Interviewer: The target is LYR motif-containing protein 2 from Octopus.

Target sequence: MSPGQQFVPTLQHFILRGEVIKLYRQCLRTVYKMPKEQRTSMIEWVNQEFLLNKNLQDPEVIKMNITRGKTLLQKFKGSVQRAEVS

Starting minibinder: MSELLEKLDRIYEMMAEGPYAEAMEAARSLREEIREEMERAERSGNEDELRRLRRLMSRVEQAIEVLEDILRQREAERGASQ

Designer: All structures and outcomes here are computed predictions, with no binding measured.

Interviewer: The first design carries p.Glu13His and p.Glu17Gln, both in the binder's first helix. What happens?

Designer: Predicted affinity stays about the same. His13 rests against the target's Tyr32 as the glutamate does. Neutral Gln17 gives up a salt bridge to target Arg29 and a backbone hydrogen bond to Arg25, apparently at little cost. The starting design remains the reference, the best so far, on which each new design is built.

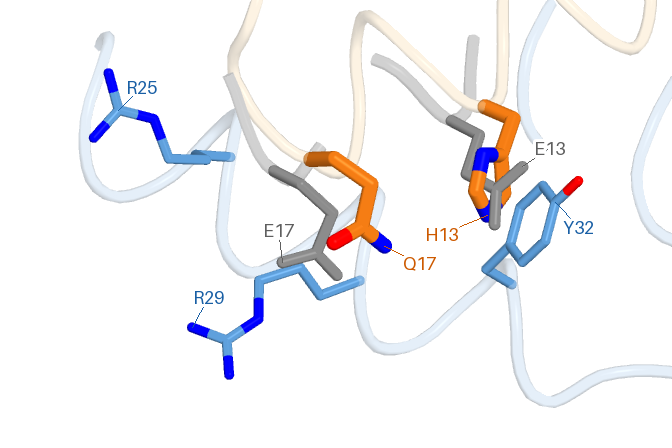
The replacements p.Glu13His and p.Glu17Gln, with old side chains in gray, new ones in orange and target Arg25, Arg29 and Tyr32 in blue. The close-ups each come from a single predicted structure, whose polar contacts are dashed; the description keeps to bonds found in a majority of the models.

Interviewer: What about p.Arg59Met with p.Gln62His, in the third helix?

Designer: There is no real change in predicted affinity, so neither is kept. Met59 trades a salt bridge with target Glu44 for broader packing over Thr40, Ile43 and Glu44. His62 still hydrogen-bonds to target Asn47 and reaches Tyr24, but loses the bond to the Glu44 backbone. The gains and losses may cancel.

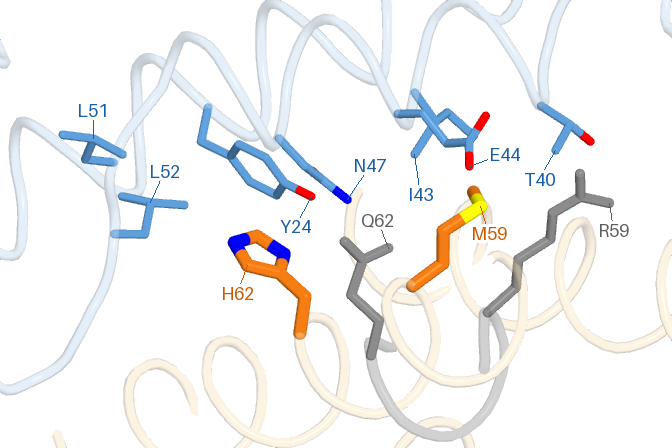
The replacements p.Gln62His and p.Arg59Met among target residues including Tyr24, Thr40, Ile43, Glu44 and Asn47.

Interviewer: And p.Met15Asp, in the first helix?

Designer: Predicted affinity decreases sharply, and the binder can no longer be placed reliably. In the reference, Met15 lies against the target's Tyr24. A short, charged aspartate is costly to remove from water and is probably a poor partner for that aromatic ring. Methionine stays.

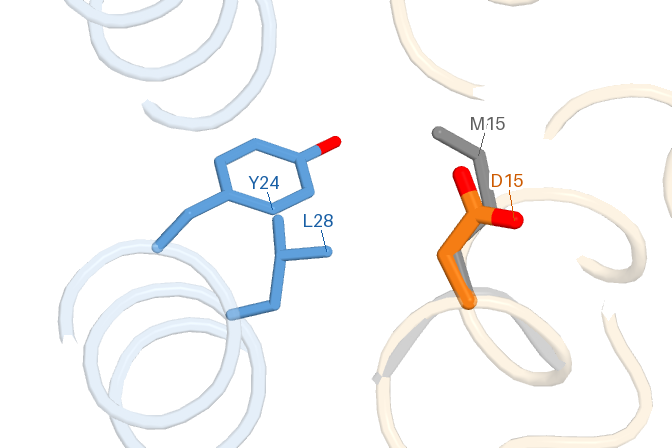
The replacement p.Met15Asp beside target Tyr24 and Leu28.

Interviewer: How does p.Ala16Glu in the first helix fare with p.Glu77Leu in the third?

Designer: The pair brings a large decrease in predicted affinity and is dropped. Binder Ala16 sits against target Leu28 and makes a backbone hydrogen bond with Arg25, while binder Glu77 meets target Phe14. The new design has no dependable arrangement to inspect. A charged side chain may not fit where alanine sits, but either replacement could be responsible.

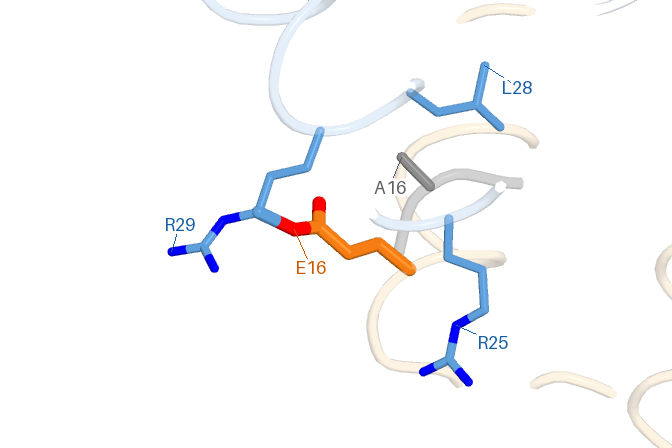
The replacement p.Ala16Glu with target Arg25, Leu28 and Arg29.

Interviewer: What comes of p.Arg59Ser and p.Glu65Tyr, both in the third helix?

Designer: Predicted affinity holds roughly level, and the reference stands. Small Ser59 loses the contacts with target Thr40 and Glu44 and only grazes Asn47. Tyr65 exchanges a salt bridge to target Lys54 and contact with Leu51 for a hydrogen bond to Arg17 and packing along Leu52, Asn53 and Lys54. The binder shifts on the target, to no evident advantage.

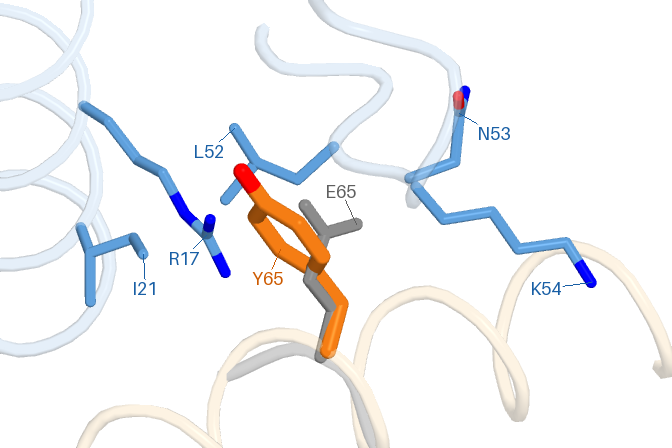
The replacement p.Glu65Tyr near target Arg17, Leu52, Asn53 and Lys54, with the old binder overlaid on the new pose.

Interviewer: What does p.Glu17Gln do by itself?

Designer: It leaves predicted affinity essentially unchanged and is not retained. Once more, the links to target Arg25 and Arg29 disappear and glutamine finds no lasting partner. Salt bridges exposed to water often contribute little, which may be the case here.

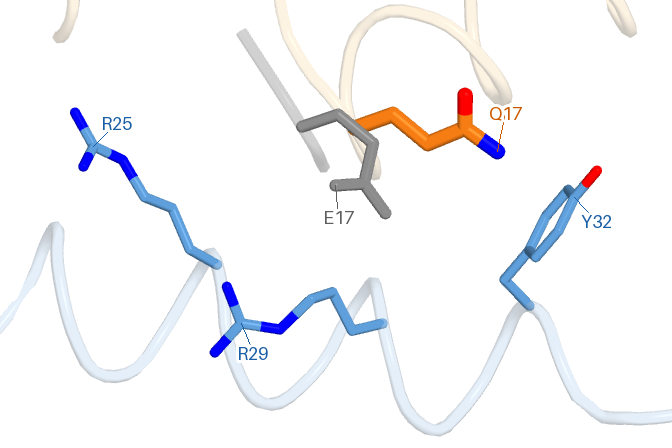
The replacement p.Glu17Gln with target Arg25, Arg29 and Tyr32.

Interviewer: And p.Glu6Ala in the first helix, together with p.Asp69Phe in the third?

Designer: Predicted affinity hardly moves, so both are set aside. Position 6 loses only a glancing contact with target Lys36. Phe69 keeps the aspartate's contacts with target Phe50 and Lys54, and replaces its salt bridge to Arg17 with packing on Arg17 and Ile21. The site seems to accept either charged or nonpolar chemistry.

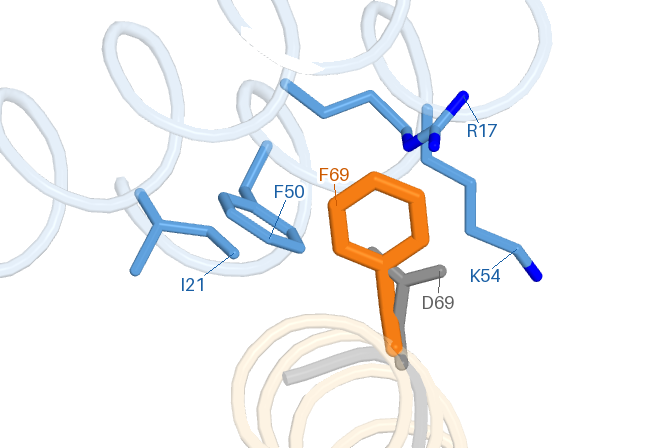
The replacement p.Asp69Phe among target Arg17, Ile21, Phe50 and Lys54.

Interviewer: What about p.Gln73His, one turn further along the third helix?

Designer: Predicted affinity increases, and this design becomes the reference. Glutamine touches only the target's Ile21, whereas histidine also lies against Phe14 and Arg17. A flat ring probably makes better use of these nonpolar side chains and the long stem of the arginine.

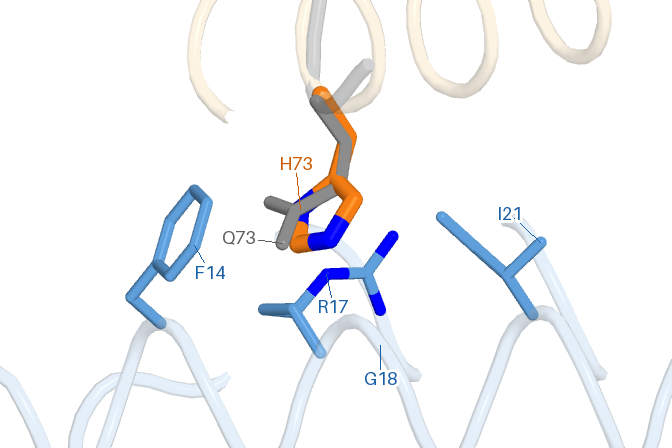
The replacement p.Gln73His with target Phe14, Arg17, Gly18 and Ile21.

Interviewer: With His73 in place, what follows from p.Glu17Gln and p.Arg59Ala?

Designer: A steep decrease in predicted affinity rules the pair out. In the reference, binder Glu17 has a backbone hydrogen bond with target Arg25, and binder Arg59 pairs with target Glu44. The new complex is too uncertain to read. Earlier designs tolerate losing each interaction separately, so losing both may matter, but the contacts do not explain so large an effect.

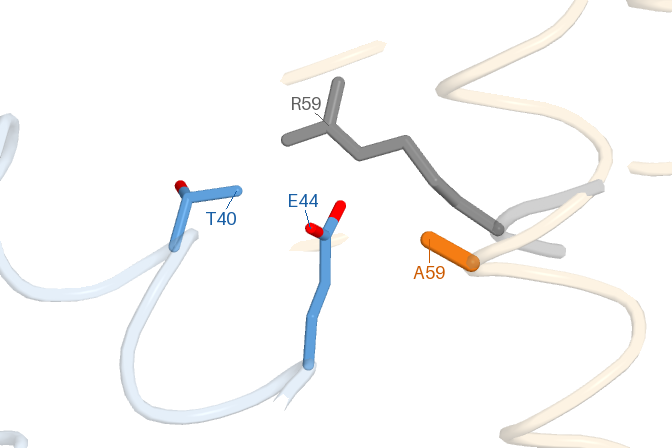
The replacement p.Arg59Ala beside target Thr40 and Glu44.

Interviewer: How about p.Ala16Asp with p.Tyr20Phe, in the first and second helices?

Designer: Predicted affinity decreases greatly, with no trustworthy placement of the binder, and neither is kept. In the reference, Ala16 nestles against target Leu28 and Tyr32, while Tyr20 both touches and hydrogen-bonds to target Arg25. Phenylalanine lacks tyrosine's hydroxyl, and aspartate brings charge to a nonpolar contact. Both designs with an acid at position 16 fare badly, though neither isolates it.

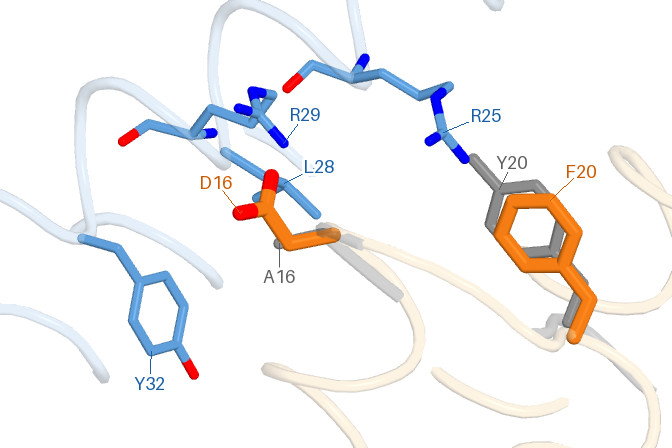
The replacements p.Ala16Asp and p.Tyr20Phe, overlaid on the earlier design's pose, with target Arg25, Leu28, Arg29 and Tyr32.

Interviewer: What does p.Val66Leu do in the third helix?

Designer: It decreases predicted affinity, so valine stays. Val66 fits among the target's Tyr24, Asn47, Phe50 and Leu51. Leucine misses Phe50 here, and nearby binder Gln62 and Asp69 lose contacts too. Both side chains are hydrophobic, so the likely difficulty is leucine's greater length or different branching.

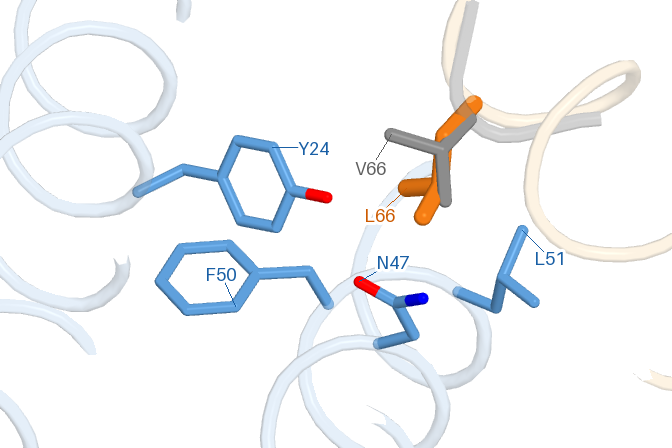
The replacement p.Val66Leu among target Tyr24, Asn47, Phe50 and Leu51.

Interviewer: And p.Asp69Val with p.His73Trp, on the same helix?

Designer: This design shows an increase in predicted affinity and takes over as the reference. Val69 gives up the salt bridge to target Arg17 but still meets Phe50 and Lys54. Trp73 leaves target Phe14, keeps Arg17 and Ile21, and extends to Val20, Phe50, Asn53 and Lys54. Its larger ring system spans two stretches of the target, a plausible benefit, although this design cannot separate the two replacements.

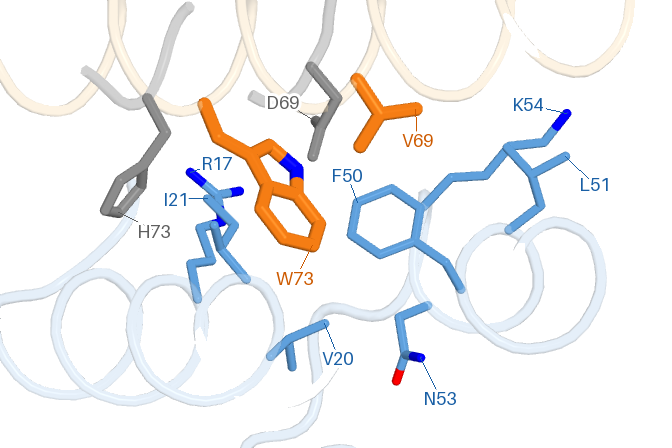
The replacements p.His73Trp and p.Asp69Val with target residues including Arg17, Val20, Ile21, Phe50 and Lys54.

Interviewer: From there, what happens with p.Glu65Gln and p.Trp73Gln?

Designer: Predicted affinity decreases by a wide margin, and the reference is unchanged. Gln65 still touches target Leu51 but cannot form the salt bridge with Lys54. Gln73 retains target Arg17 and Ile21 and hydrogen-bonds to the Phe14 backbone, yet loses Val20, Phe50, Asn53 and Lys54. Either loss could contribute.

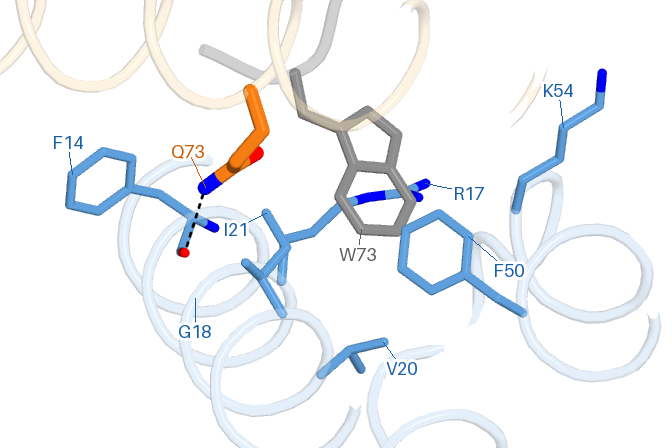
The replacement p.Trp73Gln with target residues including Phe14, Arg17, Val20, Ile21 and Phe50.

Interviewer: And p.Trp73Gln alone?

Designer: The decrease in predicted affinity is again large, so removing tryptophan is enough even with binder Glu65 intact. Glutamine stays by target Phe14, Arg17 and Ile21, without reaching across to Phe50. Its hydrogen bond to the Phe14 backbone apparently cannot make up for the broad packing of the ring. Trp73 stays.

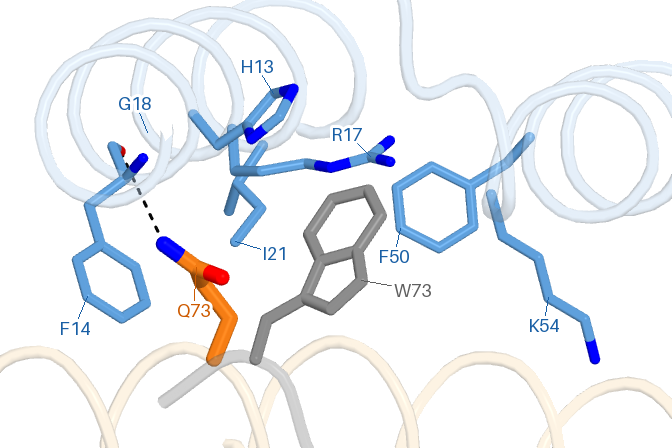
The replacement p.Trp73Gln with target residues including Phe14, Arg17, Ile21, Phe50 and Lys54.

Interviewer: What about p.Glu13Thr in the first helix and p.Ala76Leu in the third?

Designer: Predicted affinity is much as before, and neither carries forward. Thr13 only brushes target Tyr32, where glutamate has packing and a backbone hydrogen bond, but binder Asp9 and Tyr12 gain contacts with that ring and may compensate. Leu76, like alanine, merely skims target Phe14 and Arg17, so its added bulk seems to go unused.

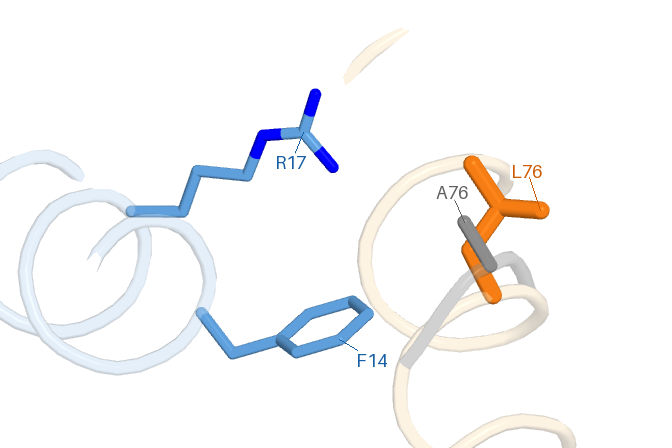
The replacement p.Ala76Leu near target Phe14 and Arg17.

Interviewer: How does the binder respond to p.Glu17Leu?

Designer: With no appreciable change in predicted affinity, so the reference stands. Leucine loses the salt bridge to target Arg29 but preserves the backbone hydrogen bond with Arg25, and binder Ala16 gains one with Arg29. Negative charge at binder position 17 again looks dispensable.

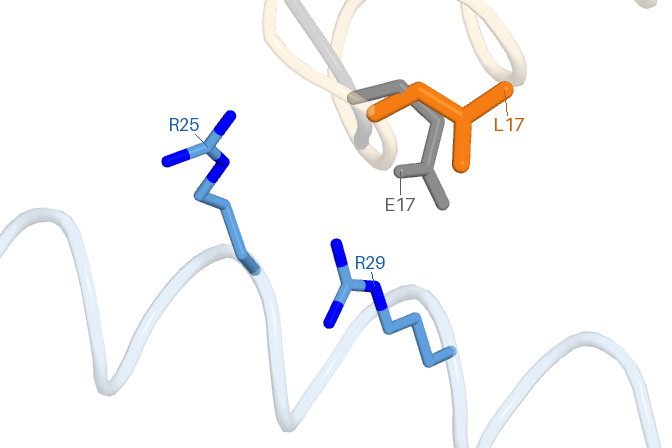
The replacement p.Glu17Leu beside target Arg25 and Arg29.

Interviewer: What comes of p.Arg59Lys with p.Val66Leu?

Designer: Together they decrease predicted affinity and are discarded. Lys59 still lies against target Thr40 and Glu44, but forms no salt bridge despite its charge. Leu66 this time keeps all of valine's target partners, including Phe50. The result agrees with the earlier leucine design and suggests that touching the same residues need not mean fitting as well, though lysine may share the blame.

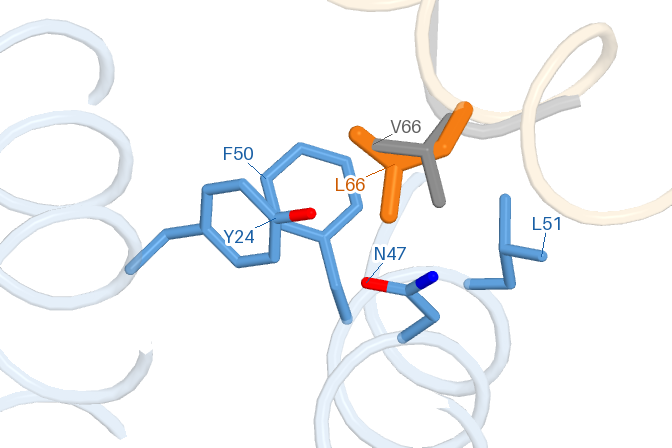
The replacement p.Val66Leu with target Tyr24, Asn47, Phe50 and Leu51.

Interviewer: And p.Glu13Arg with p.Glu17Tyr, in the first helix?

Designer: Predicted affinity increases, making this the reference. Arg13 keeps the packing on target Tyr32 but loses the backbone hydrogen bond and sits near the like charge of Arg39. Tyr17 lies along target Arg29, giving up glutamate's salt bridge there and its bond with Arg25. Meanwhile, binder Met14 and Met15 gain backbone hydrogen bonds with target Arg25, and binder Asp9 bonds to target Tyr32. The helix may settle better overall, but neither replacement can be credited alone.

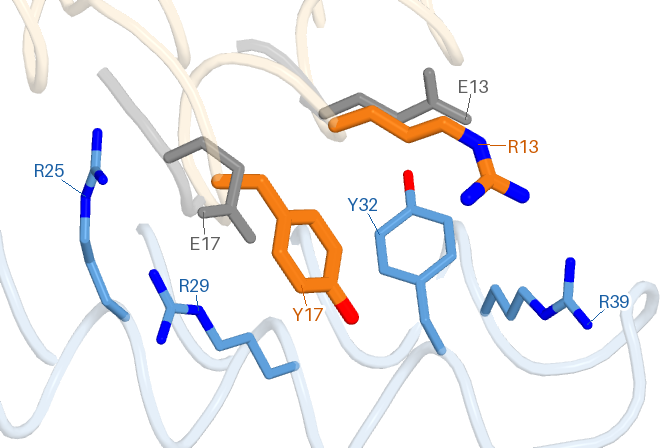
The replacements p.Glu17Tyr and p.Glu13Arg with target Arg25, Arg29, Tyr32 and Arg39.

Interviewer: What do p.Tyr17Asp and p.Trp73His do?

Designer: They decrease predicted affinity, and neither is adopted. Asp17 swaps packing on target Arg29 for a salt bridge with it. His73 contacts target Phe14, Arg17, Gly18 and Ile21, but lets go of Val20, Phe50 and Lys54. The shorter reach fits the pattern at position 73, although losing tyrosine could also matter.

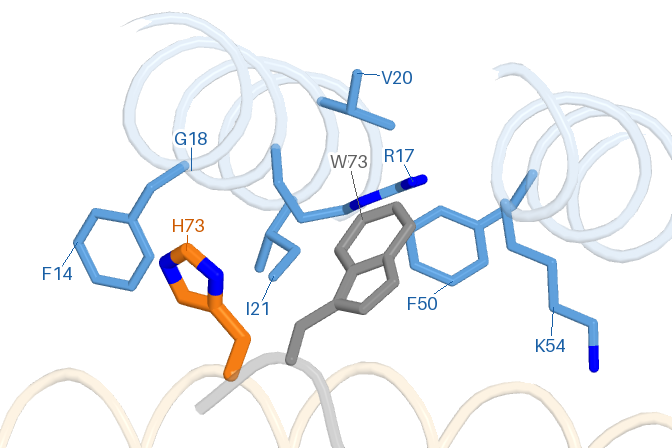
The replacement p.Trp73His with target residues including Phe14, Arg17, Val20, Ile21, Phe50 and Lys54.

Interviewer: Which design is best overall?

Designer: The one carrying p.Glu13Arg, p.Glu17Tyr, p.Asp69Val and p.Gln73Trp relative to the start. Its predicted affinity is greatly increased over the starting design, and its interface is modelled with confidence.

Final sequence: MSELLEKLDRIYRMMAYGPYAEAMEAARSLREEIREEMERAERSGNEDELRRLRRLMSRVEQAIEVLEVILRWREAERGASQ

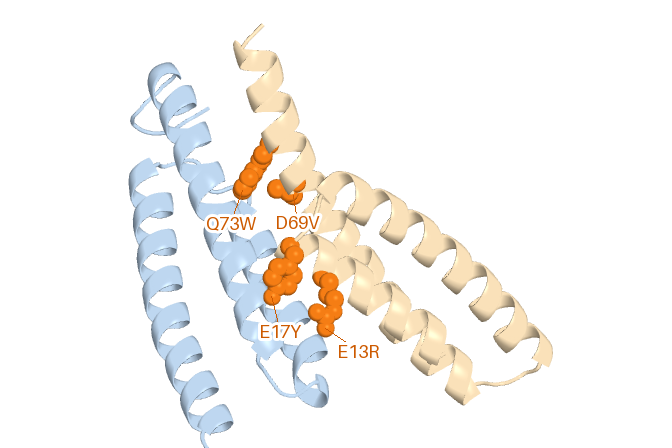
The whole final complex, with the target in pale blue, the binder in pale orange and side chains that differ from the start as orange spheres.

Interviewer: So what does this target want from a binder?

Designer: The predictions favor a third helix that covers the target's nonpolar surface around Val20, Ile21, Tyr24 and Phe50. The clearest preference is a large aromatic at binder position 73, with tryptophan the best of those tried. Beside it belong a compact valine at 66 and, in the best design, Val69 and Ile70, although 69 accepts varied chemistry. Binder Arg59, Gln62 and Glu65 add polar links to target Glu44, Asn47 and Lys54, each replaceable in some designs.

On the first helix, the predictions favor keeping nonpolar Met15 and probably small Ala16, near target Tyr24 and Leu28. They also favor binder Arg13 and Tyr17 as a pair, against target Tyr32 and Arg29, while binder Tyr20 and the nearby backbone hold target Arg25.

They argue against aspartate at binder position 15, leucine at 66, a smaller side chain at 73 and, less certainly, acids at 16 or removing the contacts at 17 and 59 together. Although the target offers many positive charges, well-fitted packing appears to do more for predicted affinity than matching each with an acid.